# Editing a minibinder against a DUF192 protein

The target is a DUF192 domain-containing protein from the Terrabacteria group.

Target sequence: MARSIQVLNHTRNSQPVTRGQVADNLWTRFRGLMGKRSLPEGYGLYFPGESAIHSFFMRIPIDVAYLDRAGRVVHVTNAMPPWRVGPLVRGARNVLELPVGTLERTATRVGDFLEIRFL

Starting binder sequence: GGLKALLKVFRKIYAEVRRRRGLPPSLPEIDFAEAERAMREIFRAMGFDDPEIRPEVFEFLRRAL

Predicted structure:
């Protein structure tokens, strides 16, 4: 069973992810959110140990947050379209893929501290 | 999805396709026809019914592999 997570934005006192999952093996990291036609609000997919992502084979755009080792947001991409390669972000150690609009809804920006809480 | 994971998965698939065909596993360059067949095989196994495979992925893989 994939581990369930929450993501808390302590800087904004908001919660980008209320129930999400971890991509912690080769296949789940490769697949990401491929084939999804929609994502429920409050969902998120966390990629520990990834510093770059792609949206090849995606059907929908997504929001992306890049985190350093301490959980600080070092880069964001709002509504990343399908069929793109994301930026190489210096200092990024983990990535969070989110439904489009999540970053705006939670006011999540570069510099914020996010906690990945395992359930 | 993860970019490093994409490269690792594709390298494994391509090596396996070449092994099945009795070809050496080493590559300075990718045969994109074989790469497309391998990609479709993987997507079918993952439950994708009709994946659109765009040339951008092969252009990226050519530069990355």

All structures and binding effects described here were computed, and none was measured in an experiment.

## Design 1: G2N and A5N

In the starting binder, our first template, Gly2 made a backbone hydrogen bond with target Arg29, and Ala5 lay against target Arg29 and Phe30. The prediction placed G2N with A5N far below the template. No reliable pose emerged, so crowding by the larger asparagines is only a guess.

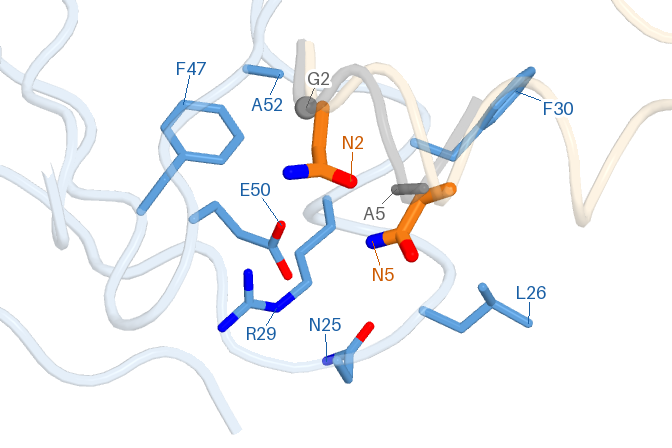
G2N and A5N near target Arg29, Phe30 and Glu50, with old side chains gray, new ones orange and target residues blue. Here and below, any dashes link polar atoms that lie close in one sampled model; the description keeps to bonds found in a majority of the models.

## Design 2: R54L

Arg54, in a binder loop, rested on target Trp83. Introduced into this binder, R54L was a setback for predicted binding. The new contacts were uncertain, but leucine may lack the reach or positive charge that suits a tryptophan ring.

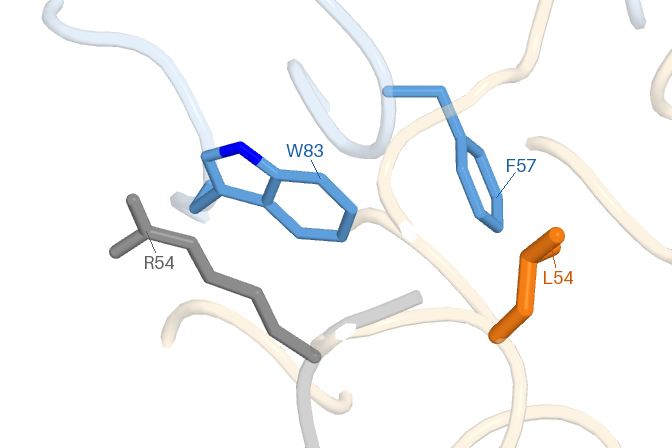
R54L, laid onto the template's pose, beside target Phe57 and Trp83.

## Design 3: L3F and A5W

In the binder's first helix, Leu3 touched target Ala52, Ile53 and Val85, while Ala5 met target Arg29 and Phe30. Carrying L3F and A5W, the modelled complex appeared far less stable than the template. The binder could not be placed with confidence; perhaps one or both rings were too bulky.

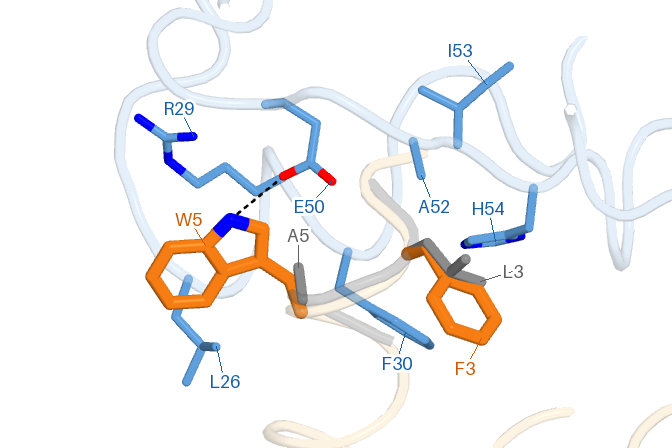
L3F and A5W among target Arg29, Phe30, Ala52 and Ile53.

## Design 4: G1H and E56W

The backbone of binder Gly1 hydrogen-bonded to target His54 and Glu97, whereas binder Glu56 only grazed target Phe56. Under G1H and E56W, predicted binding was far worse. Without a trustworthy pose, neither enlargement can be singled out.

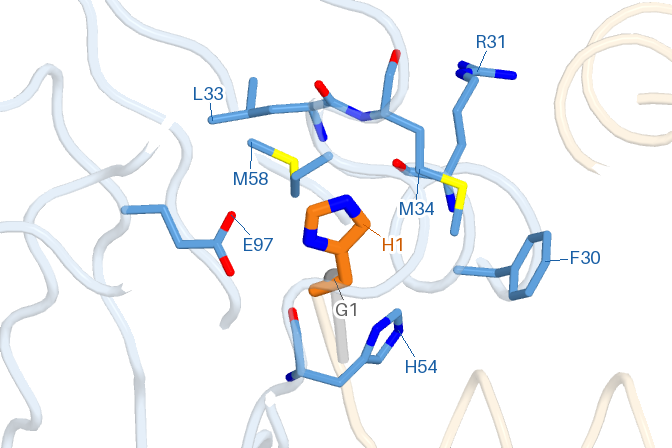
G1H beside target Met34, His54 and Glu97.

## Design 5: E56A and V57T

In the binder's third helix, Val57 sat against target Phe56 and Phe57, next to the binder's scarcely engaged Glu56. The computed effect of E56A with V57T was a decrease in binding. The pose was unresolved, though threonine's hydroxyl would plausibly be unwelcome against two phenyl rings.

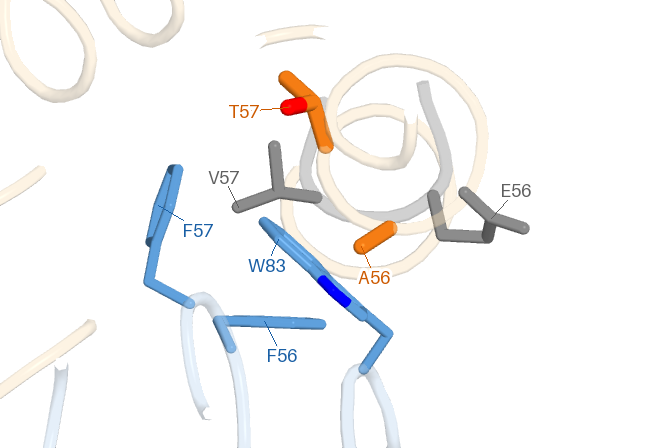
V57T and E56A near target Phe56, Phe57 and Trp83.

## Design 6: A5M and M39A

Binder Ala5 contacted target Arg29 and Phe30, and Met39, in the binder's second helix, reached target Phe57. Modelling put A5M with M39A below the template. It gave no dependable structure; added bulk at one site or lost packing at the other could be responsible.

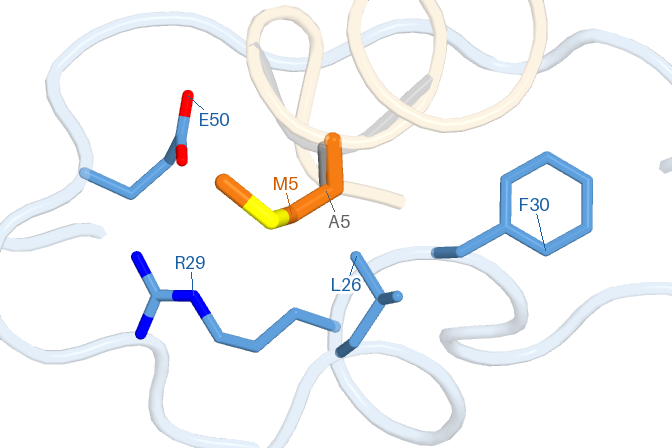
A5M beside target Leu26, Arg29, Phe30 and Glu50.

## Design 7: V57Q

This edit changed only binder Val57, the partner of target Phe56 and Phe57. In this binder, V57Q was predicted to set binding back. Glutamine's contacts could not be established, but the result suggests that this aromatic patch prefers a nonpolar neighbour.

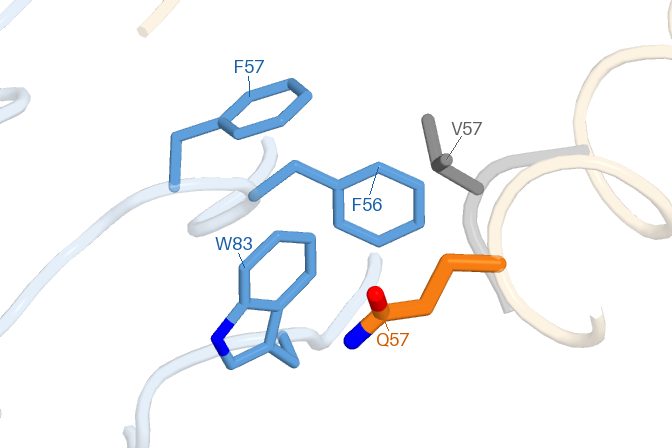
V57Q with target Phe56, Phe57 and Trp83.

## Design 8: F43L

Phe43, in the binder's second helix, touched target Phe30, Met34 and Phe57. With F43L, the modelled complex appeared more stable, and this design became the template. Leucine kept only the contact with target Phe57, while binder Met46 gained target Trp27 and binder Lys12 lost target Leu26. The contacts alone do not explain the gain, although a smaller side chain may have let the helix settle better.

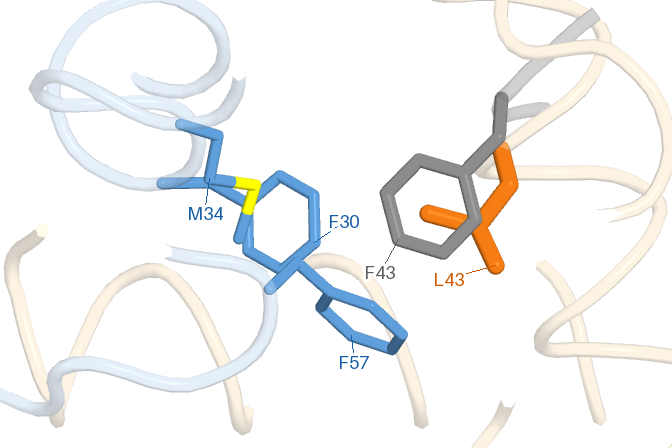
F43L among target Phe30, Met34 and Phe57.

## Design 9: G1M

Binder Gly1 held target His54 and Glu97 through its backbone alone. Under G1M, computed binding was worse. Methionine kept both bonds and added packing against target residues including Arg31, Met34 and Met58, but binder Lys4 and Ala5 lost their backbone hydrogen bonds to target Glu50. Accommodating a side chain here probably shifted the start of the helix.

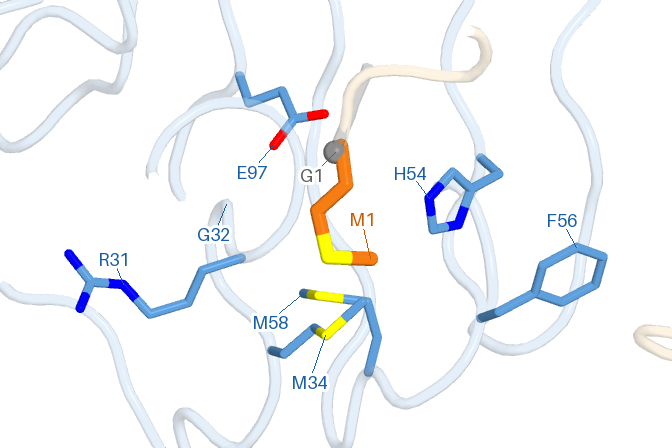
G1M among target Arg31, Met34, His54, Met58 and Glu97.

## Design 10: F48Y, R54A and F60M

Binder Phe48 lay on target Met34 and Gly35, binder Arg54 on target Trp83, and binder Phe60 on target Phe56 and Val85. The predicted change for F48Y, R54A and F60M was a large decrease in binding. No convincing pose remained, and with three contact sites altered together, the cost cannot be apportioned.

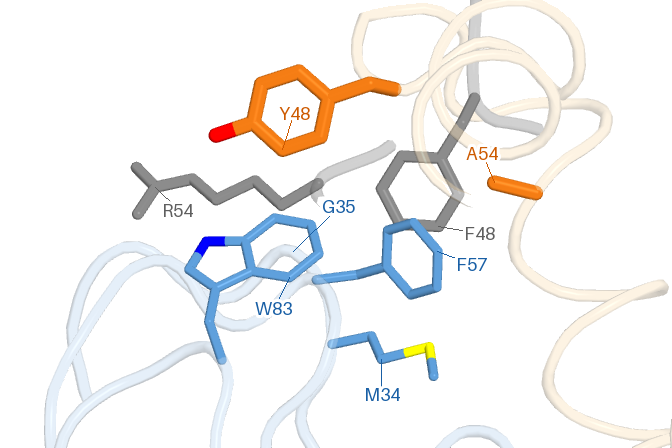
F48Y and R54A, laid onto the template's pose, near target Met34, Gly35, Phe57 and Trp83.

## Design 11: G2K and M46F

Binder Gly2 bonded to the backbone of target Arg29, and binder Met46 nestled among target Trp27, Phe30, Arg31 and Met34. The calculation placed G2K with M46F far below the template. The geometry was uncertain; either glycine's backbone freedom or methionine's pliable side chain may have been missed.

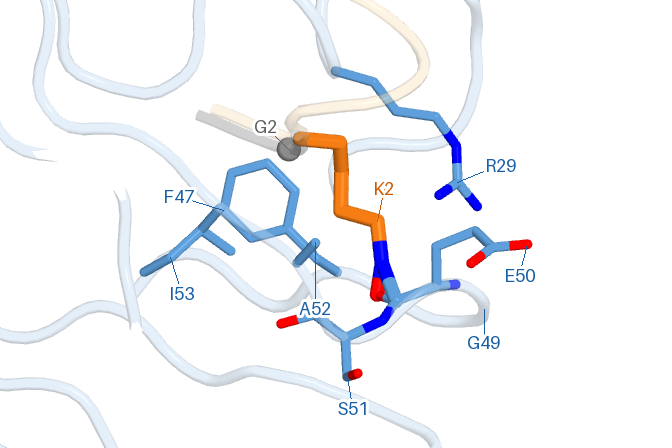
G2K near target Arg29, Phe47 and Glu50.

## Design 12: K8D, V9F and M39F

Binder Lys8 touched target Leu26, binder Val9 met target Leu26, Trp27 and Phe30, and binder Met39 lay against target Phe57. Introduced together, K8D, V9F and M39F improved predicted binding, and all three entered the template.

On the binder, Phe9 kept valine's partners, Phe39 switched to target Phe30, and Asp8 hardly reached target Leu26. Binder Phe48 also gained target Phe57, and binder Glu52 formed a salt bridge with target Arg59, though binder Ile42 left target Phe30. Fuller aromatic packing is a likely reason, but this design alone cannot assign the credit.

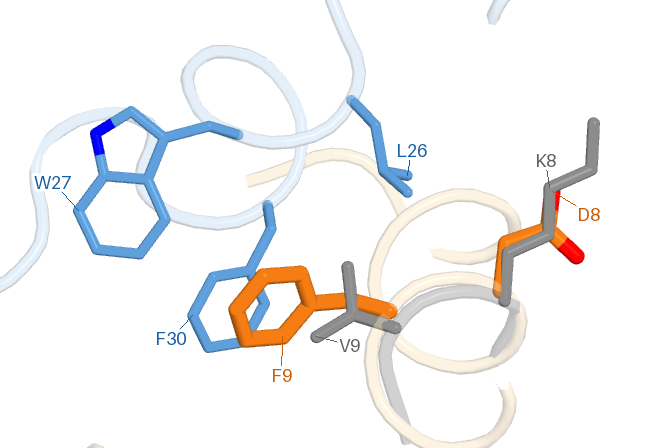
V9F and K8D beside target Leu26, Trp27 and Phe30.

## Design 13: A5G and L6F

Binder Ala5 touched target Arg29 and Phe30 and bonded through its backbone to target Glu50; binder Leu6 contacted target Phe30, His54 and Phe56. Carrying A5G and L6F, the computed complex appeared more stable, and it became the template.

Binder Gly5 kept the hydrogen bond, while binder Phe6 retained leucine's partners and added target Phe57. The backbone of binder Gly47 gained a bond to target Arg59, and binder Gly2 lost its bond to target Arg29. The ring may fill this aromatic patch better, with glycine allowing some adjustment, but the edits were not tested separately.

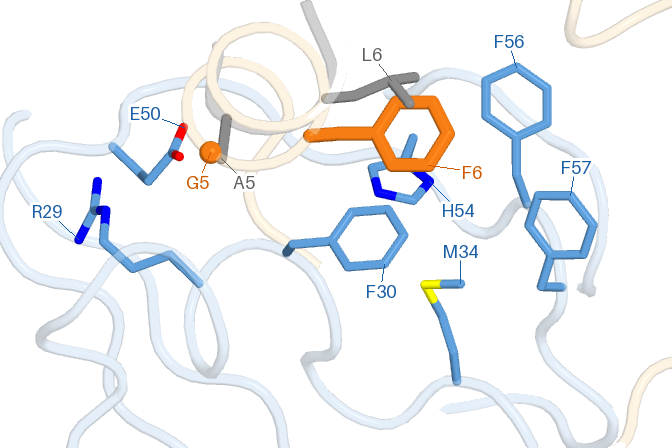
L6F and A5G among target Phe30, Glu50, His54, Phe56 and Phe57.

## Design 14: L27P and F39M

Leu27, in a binder loop, had no lasting target contact, while binder Phe39 leaned on target Phe30. Under L27P and F39M, predicted binding was far worse. Methionine returned to target Phe57, binder Gly47 and Phe48 lost hold of target Arg59, and proline stayed clear of the target. Losing the ring may have mattered, but proline could also have strained the binder's fold.

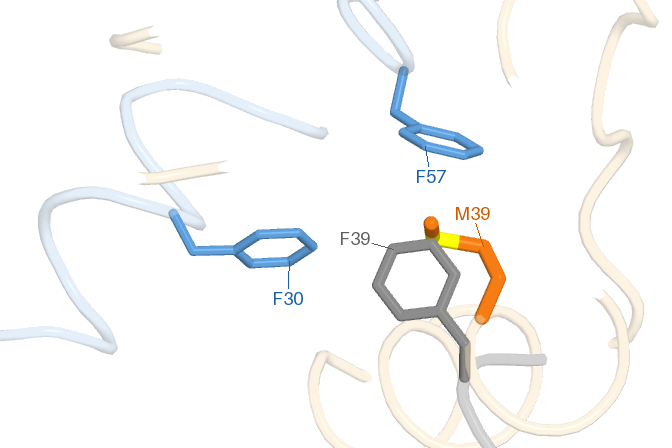
F39M with target Phe30 and Phe57.

## Design 15: G5Y, I42L and E52L

Binder Gly5 bonded to target Glu50, binder Ile42 just brushed target Trp27, and binder Glu52 paired with target Arg59. For G5Y, I42L and E52L, computed binding fell steeply. The tyrosine touched target Leu26 and hydrogen-bonded to target Arg29, but neither leucine engaged appreciably. The salt bridge and binder Gly47's bond to target Arg59 both disappeared, losses that may have outweighed any new packing.

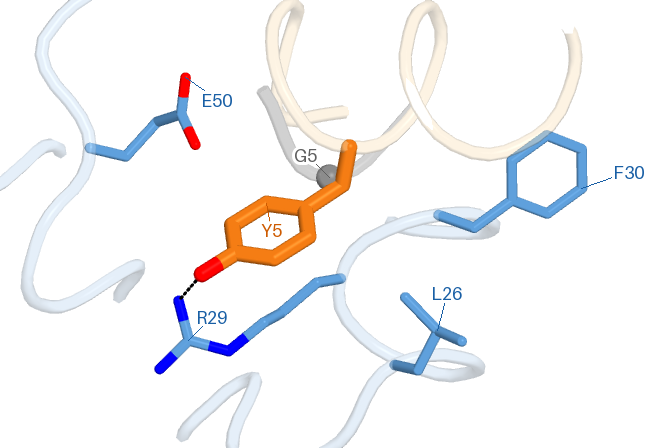
G5Y near target Leu26, Arg29, Phe30 and Glu50.

## Design 16: F9V

Binder Phe9 covered target Leu26, Trp27 and Phe30. The prediction put F9V, a return to the starting residue, far below the template. Valine no longer reached target Trp27, and binder Gly47 and Phe48 lost their contacts with target Arg59. This single edit isolates the ring's value in this template, where it probably both fills the patch and helps orient the whole binder.

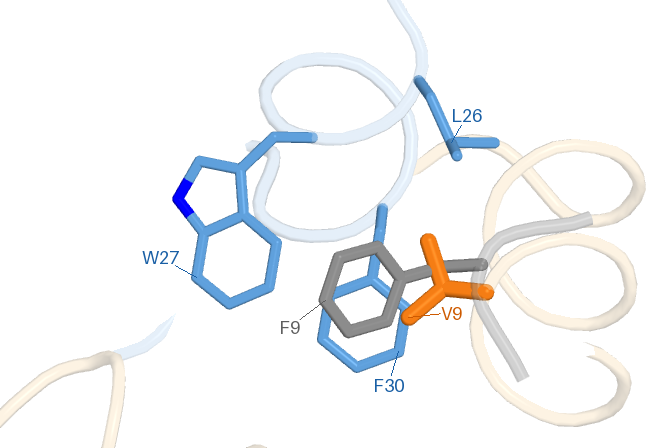
F9V beside target Leu26, Trp27 and Phe30.

## Design 17: R54K

Binder Arg54 still rested against target Trp83. Introduced here, R54K was neutral for predicted binding, and the template kept arginine. Lysine made the same contact. Given leucine's earlier setback, a long, positively charged side chain seems to be what suits this ring.

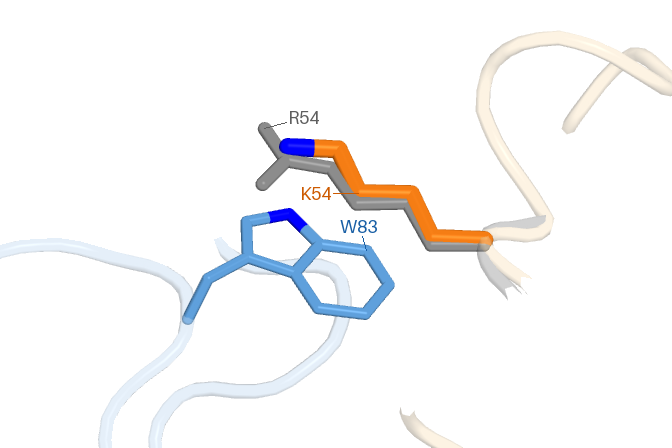
R54K beside target Trp83.

## Design 18: G1K, E52A and R54K

Binder Gly1 bonded to target His54 and Glu97, binder Glu52 paired with target Arg59, and binder Arg54 touched target Trp83. With G1K, E52A and R54K, the modelled complex appeared far less stable than the template. Binder Lys1 kept the backbone bonds and added packing, but the salt bridge vanished, as did the contacts of binder Gly47 and Phe48 with target Arg59. Since R54K alone was neutral, the other two edits are the likelier causes.

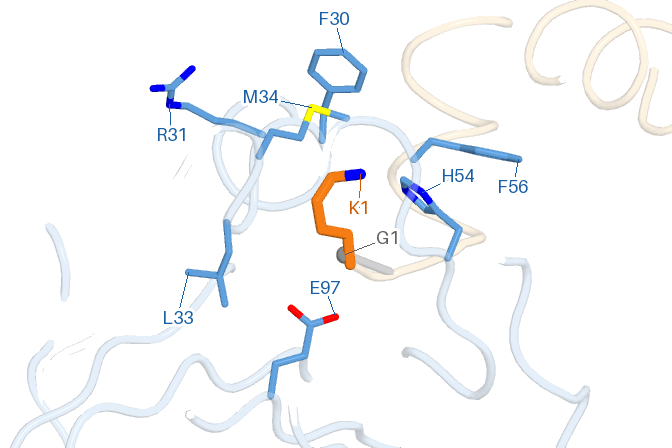
G1K among target Arg31, Leu33, Met34, His54 and Glu97.

## Design 19: F9V and R54I

Binder Phe9 spanned target Leu26, Trp27 and Phe30, and binder Arg54 met target Trp83. Under F9V and R54I, expected binding was far worse. No clear pose was found. F9V had been very costly alone, so isoleucine's share is unknown.

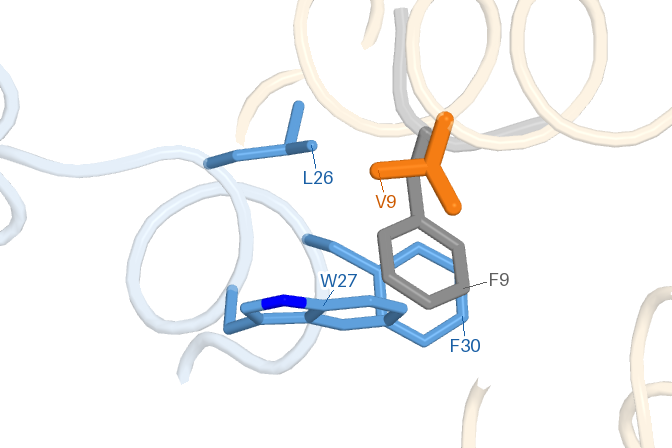
F9V with target Leu26, Trp27 and Phe30.

## What the predictions favor

The best overall was design 13, which carried A5G, L6F, K8D, V9F, M39F and F43L. It was predicted to bind far better than the starting binder, with a confidently modelled interface.

Final binder sequence: GGLKGFLDFFRKIYAEVRRRRGLPPSLPEIDFAEAERAFREILRAMGFDDPEIRPEVFEFLRRAL

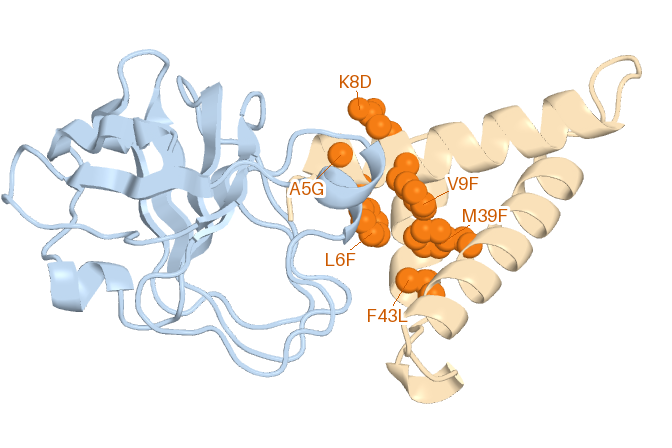
The whole final complex, with the target pale blue, the binder pale orange and side chains that differ from the start as orange spheres.

The predictions favor hydrophobic cover for target Leu26, Trp27, Phe30, Phe56 and Phe57. On the binder, the clearest case is Phe9, with Phe6 and Phe39 supported only by combined edits. Size has to suit the site, since leucine outperformed phenylalanine at binder position 43. Binder Leu3, Met46, Phe48, Ile53, Val57 and Phe60 complete the nonpolar face, and both designs with a polar residue at position 57 fared worse.

At the binder's amino terminus, the predictions favor small residues and backbone hydrogen bonds to target Glu50, Ala52, His54 and Glu97. Every design that enlarged binder position 1, 2 or 5 lost ground, even when it added contacts, although only G1M was tested alone.

In the loop after the binder's second helix, they favor arginine or lysine at position 54 against target Trp83, and binder Gly47, Phe48 and an acidic residue at 52 gathered around target Arg59. The changes to avoid are those that crowd the amino terminus, shrink binder Phe9, strip the long cationic side chain from position 54 or draw this loop away from target Arg59.